Q: What surface does this minibinder cover on its target, the BolA protein from Sordariomycetes?

Target: MFRRYALGFSSVGRQLSTMNSNTPVEDTIRAKITAAFNPQTLEIYNDSHLHSHHKAMAGSTSKETHFRLIITSDAFDSKMQPARHRMVYALLRDEMNLEGGIHALQLRTMTPGEEERQRKKKDEDARAKAQKKEDEAKAKAEAEAHESEAET

Starting binder: MAFSDERIEELKSIVEDLFEEKGLDDDITDFFIDQFKQELEDSEDEDEAIESFVEFVRINLRIFLGEESISEEGEEKSEELAEEILELLKKYQ

The two are predicted to dock like this:
Amino acid sequence: MFRRYALGFSSVGRQLSTMNSNTPVEDTIRAKITAAFNPQTLEIYNDSHLHSHHKAMAGSTSKETHFRLIITSDAFDSKMQPARHRMVYALLRDEMNLEGGIHALQLRTMTPGEEERQRKKKDEDARAKAQKKEDEAKAKAEAEAHESEAET
Amino acid sequence: MAFSDERIEELKSIVEDLFEEKGLDDDITDFFIDQFKQELEDSEDEDEAIESFVEFVRINLRIFLGEESISEEGEEKSEELAEEILELLKKYQ
């Protein structure tokens, strides 16, 4: 059994070097969401810079106050959106209650099936829009060609 | 559909007035309205979207109250504003 070990190589040394993380709140969010939901998709957006001028942020030096999360997980199967959001809010309550912690948390929660259906619909709509734009350009070009012939 | 683009713009105007009355910046309104649009898109029906959005408002009012929202008084103010928004949304439903 020579396969092993994190210690000789490994994430232990790397984790020690990352203990000075510039994004401790985001790192905590990622760790908690991954452990609780094992997501197929996890996108974390720090939007704090868009809100630094708000009156509620007066005197704040935190750069990790506003987050958008996009989470796709089987853990959301058979649950309506409010229930899914409550699961995430409960998981992150401590981070939301910290002074200088999360002030705003926006959630988009999907099952893998919902994510796939949304992706297929988006592709279909894009294809239909591209086809309509091509048809309009073709009709316009034909109308212009016809007008040129009539003038000659 | 109860929440057409025109109705959402009316709602946005009313929410802007509400937030101005409370001394909040205009782009906080955009933040909440964009979230409501997302809830409408993600939900099976409007009642589900409204429930999810009111939960969002209740939980996320720290942007309005600052650090005070982590106190019992801040939570009460959060609940009051969330109820105002719920009543507003049901009126437009």

A: Its second and third helices lie across a target strand around Gln106 and a helix running from Gln81 through Tyr89. All structures and binding effects here are computed, not measured.

Q: Mutations are in the binder, and each variant faces the incumbent, the best design so far. Glu41 forms a salt bridge with target Arg108, and Ile59 packs against target Tyr89 and Met96. Predicted gain, loss or no change from Glu41Pro with Ile59Val?

A: A large loss, with no reliable binding pose. Proline may distort the helix and valine may underfill the hydrophobic contact, but their effects are inseparable.

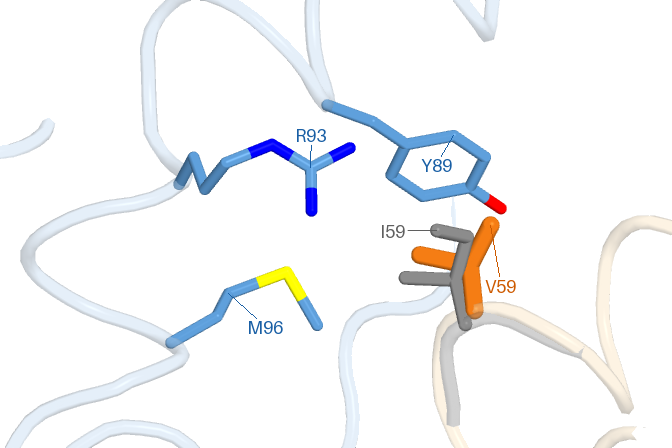
Ile59Val, overlaid on the incumbent's pose near target Tyr89, Arg93 and Met96, with the old side chain gray, the new orange and the target blue. The close-ups each come from a single predicted structure, whose polar contacts are dashed; some don't hold up in repeat predictions, and the text doesn't count them.

Q: Glu51 touches target Pro82 and pairs with Arg86, while Gly66 has no steady partner. Any predicted binding penalty from Glu51Val with Gly66Ile?

A: Yes, a penalty. Val51 keeps Pro82 but loses the salt bridge, a plausible cause, though Ile66, still without a partner, could strain the fold.

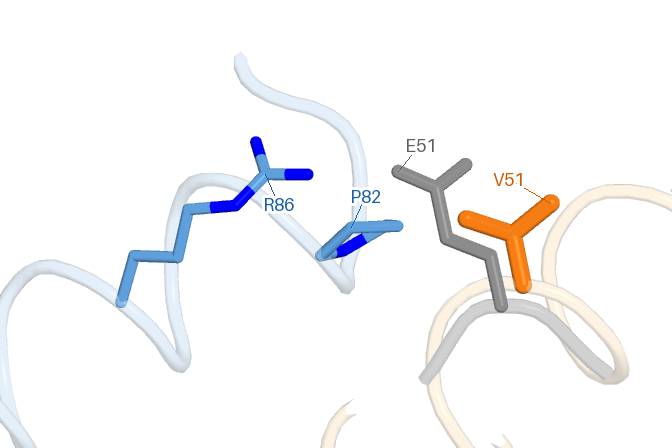
Glu51Val beside target Pro82 and Arg86.

Q: Asp27 rests against target His54, and Ile59 against Tyr89 and Met96. With only Asp27Gln and Ile59Lys changed, would predicted binding remain the same?

A: No, it falls sharply, leaving no credible pose. Lysine probably suits that hydrophobic patch poorly, although Gln27 may contribute.

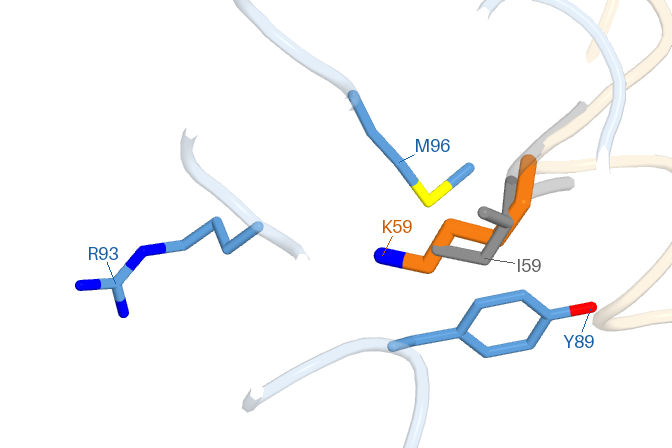
Ile59Lys near target Tyr89, Arg93 and Met96.

Q: Imagine Asp27Glu alone, lengthening the side chain that touches target His54. How would predicted affinity compare?

A: It is lower. Glu27 still meets His54. Elsewhere, binder Glu39 and Ser52 reach target His85, while the Gln35 hydrogen bond to target Gln106 and the Glu41 salt bridge disappear. These contacts offer no clear explanation.

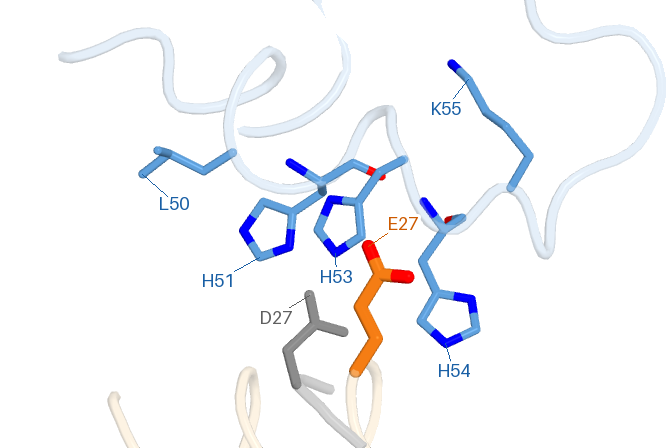
Asp27Glu near target His51, His53 and His54.

Q: Glu44, in a loop, has no steady partner. Glu48 lies against target Met80, Gln81 and Pro82, hydrogen bonding to the Gln81 backbone. Do Glu44Tyr and Glu48Phe make the modelled association less stable?

A: No, stability is about the same, and the incumbent stays. Tyr44 grazes target Arg117, and Phe48 keeps Met80 and Pro82 but loses Gln81. The distant shifts seen with Asp27Glu recur, so they alone are unlikely to explain that loss.

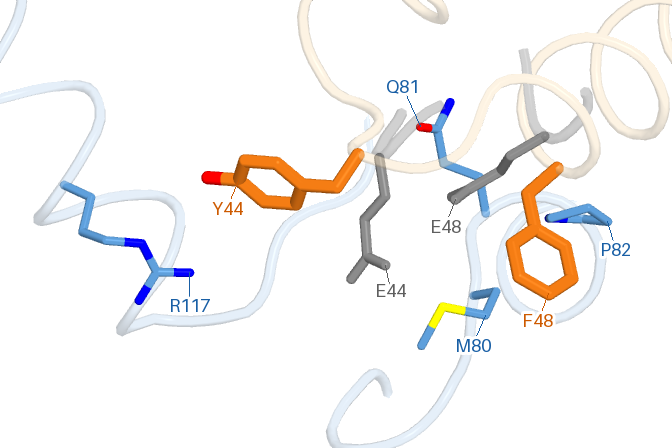
Glu48Phe and Glu44Tyr with target Met80, Gln81, Pro82 and Arg117.

Q: Predicted gain, loss or no change from Glu48Leu, at that same site on target Met80, Gln81 and Pro82?

A: Essentially no change, so it is not kept. Like phenylalanine, leucine touches Met80 and Pro82. Hydrophobic packing may offset the missing hydrogen bond.

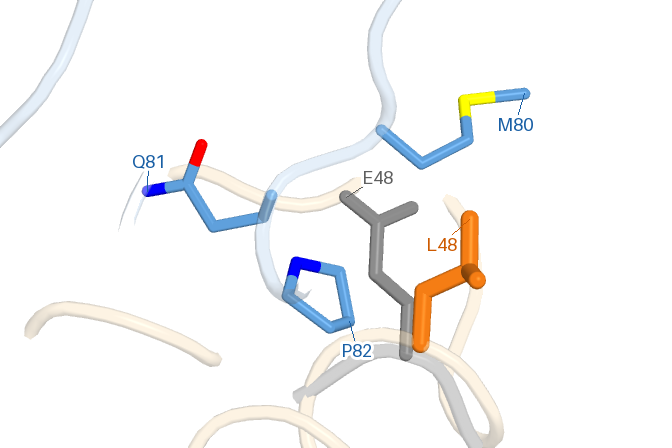
Glu48Leu beside target Met80, Gln81 and Pro82.

Q: Arg62, in the third helix, brushes target Met96 and Asn97, while Glu67, in the following loop, has no steady contact. Any predicted penalty from Arg62Pro with Glu67Gln?

A: None; it's a bonus, and both mutations enter the incumbent. Neither new residue holds the target. Binder Glu39 meets target His85, while binder Gln35 and Ile70 lose contacts. The gain is unexplained, though the helix end may settle differently.

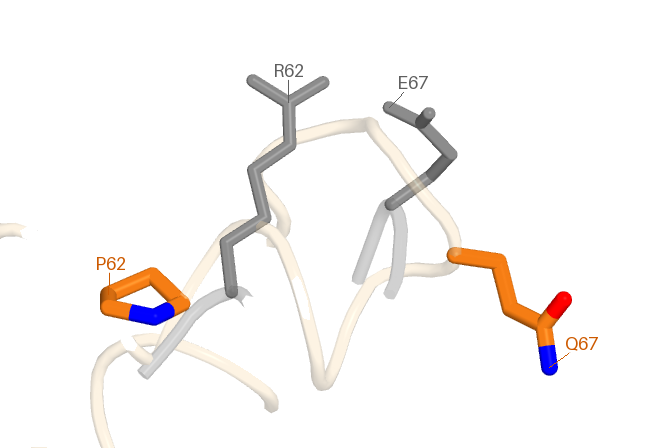
Arg62Pro and Glu67Gln, with the old binder overlaid on the new pose and no target residue close enough to draw.

Q: Glu48 now contacts target Met80 and Gln81, and Phe56 sits on target Gln106. Would predicted binding remain the same with Glu48Asp and Phe56Trp?

A: No, it drops steeply, and no dependable pose emerges. Tryptophan may crowd the strand, or aspartate may be too short to pack.

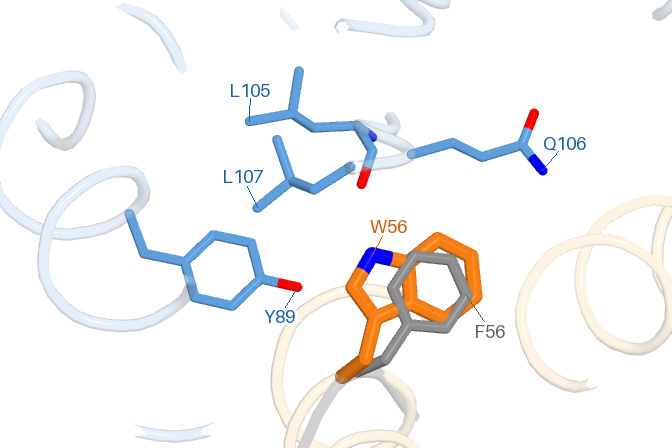
Phe56Trp, overlaid on the incumbent's pose near target Tyr89, Leu105, Gln106 and Leu107.

Q: Asp27 now hydrogen bonds to target His54, and Glu48 to the target Gln81 backbone. Imagine Asp27Val with Glu48Lys. How would predicted affinity compare?

A: It is far lower, with no convincing pose. Valine's side chain cannot hydrogen bond, and lysine brings positive charge toward an arginine-bearing surface. Either could matter.

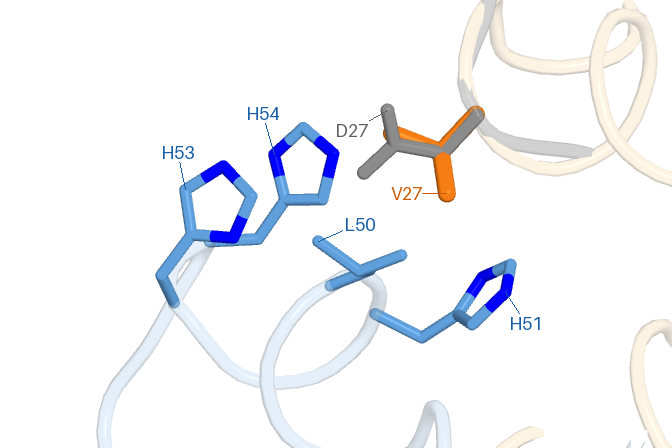
Asp27Val, overlaid on the incumbent's pose near target His51, His53 and His54.

Q: Glu39, in the second helix, packs against target His85. Does Glu39Asp make the modelled association less stable?

A: No, it becomes more stable, and Asp39 joins the incumbent. It only skims His85, while binder Asp42 gains contact with target Gln81. Perhaps the shorter side chain lets the helix seat better.

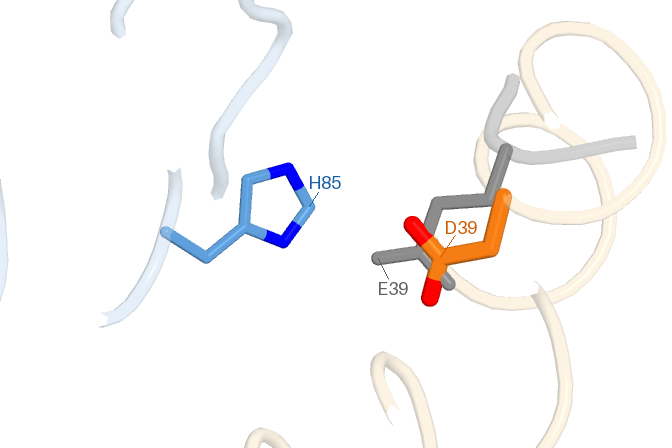
Glu39Asp beside target His85.

Q: Asp27 now just grazes target His53. Predicted gain, loss or no change from Asp27Tyr?

A: No real change, and the incumbent stands. Tyr27 hydrogen bonds to target His51 and packs against it and His54, while binder Asp42 and Glu68 add contacts. Burying these polar groups may cost as much as it returns.

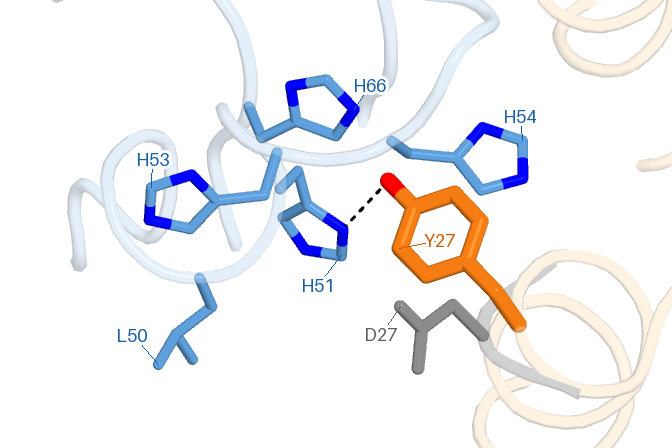
Asp27Tyr among target His51, His53, His54 and His66.

Q: Phe31 lies on target Ala104 and Gln106, with a backbone hydrogen bond to the latter. Glu55 rests on target Arg86 and Tyr89. Any predicted penalty from Phe31Leu with Glu55Gln?

A: Yes, a heavy one, with the pose left uncertain. Leucine may cover the strand less well, and glutamine removes a negative charge beside Arg86. Neither is tested alone.

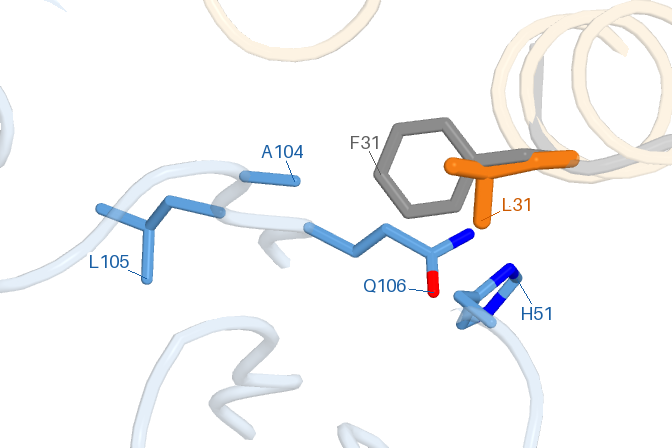
Phe31Leu, overlaid on the incumbent's pose near target His51, Ala104, Leu105 and Gln106.

Q: Asp27 and Asp34 lightly touch target His53 and Gln106, respectively. Would predicted binding remain the same with Asp27Tyr and Asp34Ala?

A: Yes, roughly, so neither is kept. Tyr27 hydrogen bonds to target His51 and His66, and Ala34 still skims Gln106. The Asp34 carboxylate appears dispensable.

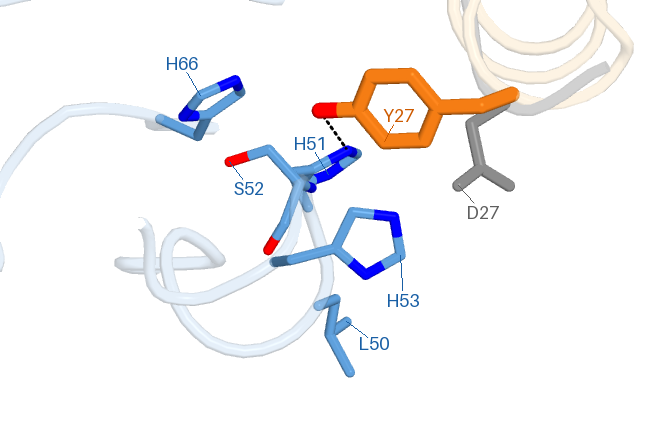
Asp27Tyr near target His51, His53 and His66.

Q: Asp39 brushes target His85, and Phe56 packs against target Gln106. Imagine Asp39Asn with Phe56Ile. How would predicted affinity compare?

A: It is much lower. Asn39 still brushes His85, but Ile56 meets target Tyr89 instead of Gln106, and binder Glu55 loses Tyr89. Removing the ring may disturb central packing, though the lost charge at 39 could also count.

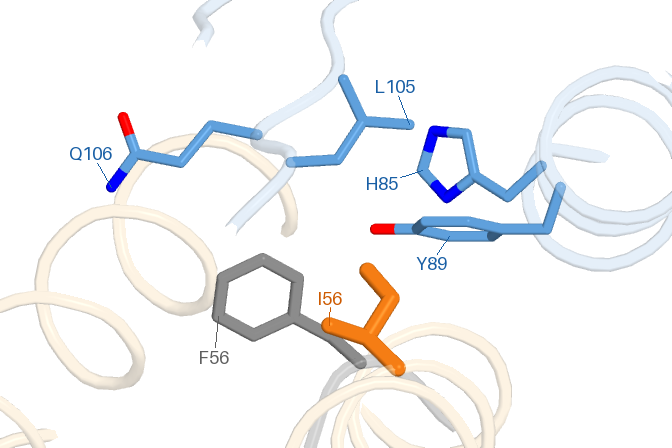
Phe56Ile with target His85, Tyr89, Leu105 and Gln106.

Q: Asp34 and loop residue Ile70 make glancing contact with target Gln106 and Met96, respectively. Do Asp34His and Ile70Arg make the modelled association less stable?

A: No, it is about as stable, and the incumbent remains. His34 grazes target Arg68 and Gln106, and Arg70 hydrogen bonds to the Met96 backbone. Both positions seem peripheral.

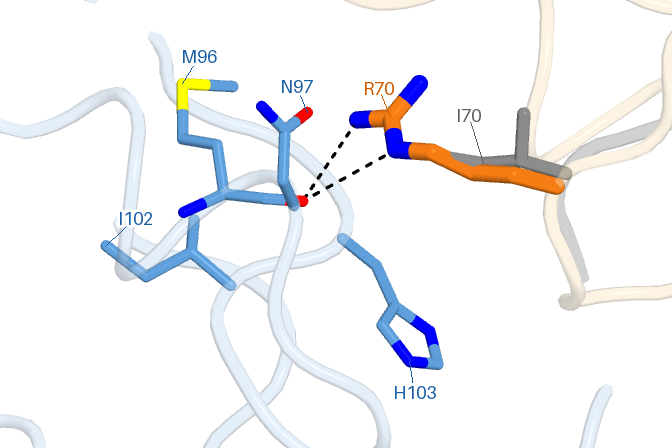
Ile70Arg near target Met96, Asn97, Ile102 and His103.

Q: Which design is best overall?

A: The one carrying Glu39Asp, Arg62Pro and Glu67Gln, with a confidently modelled interface and predicted binding far better than the start.

Final binder: MAFSDERIEELKSIVEDLFEEKGLDDDITDFFIDQFKQDLEDSEDEDEAIESFVEFVRINLPIFLGQESISEEGEEKSEELAEEILELLKKYQ

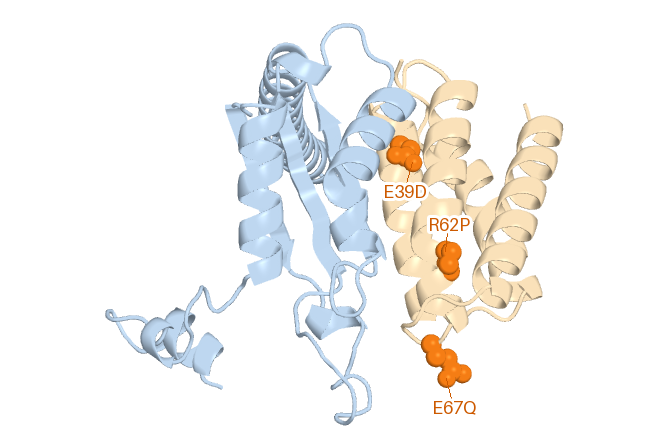
The final complex, with the target pale blue, the binder pale orange and mutated side chains as orange spheres.

Q: What does this target want from a binder?

A: The predictions favor a hydrophobic center: binder Phe31 and Phe56 on target Gln106, Ile59 on Tyr89 and Met96, and Ile63 and Phe64 on His103 and Ala104. Binder Gln35 and Asn60 hydrogen bond to the strand's backbone. Acidic side chains face the arginines, with binder Asp42 at target Arg108, and Glu51 and Glu55 at Arg86.

Binder position 48 accepts glutamate, leucine or phenylalanine against target Met80 and Pro82. Aspartate is favored over glutamate at 27 and 39, and Pro62 with Gln67 is favored as a pair. Extra contacts from 27 or 70 bring no clear benefit.

The predictions argue against replacing Phe31, Phe56 or Ile59, or removing the acids near Arg86, although that evidence comes entirely from paired mutations.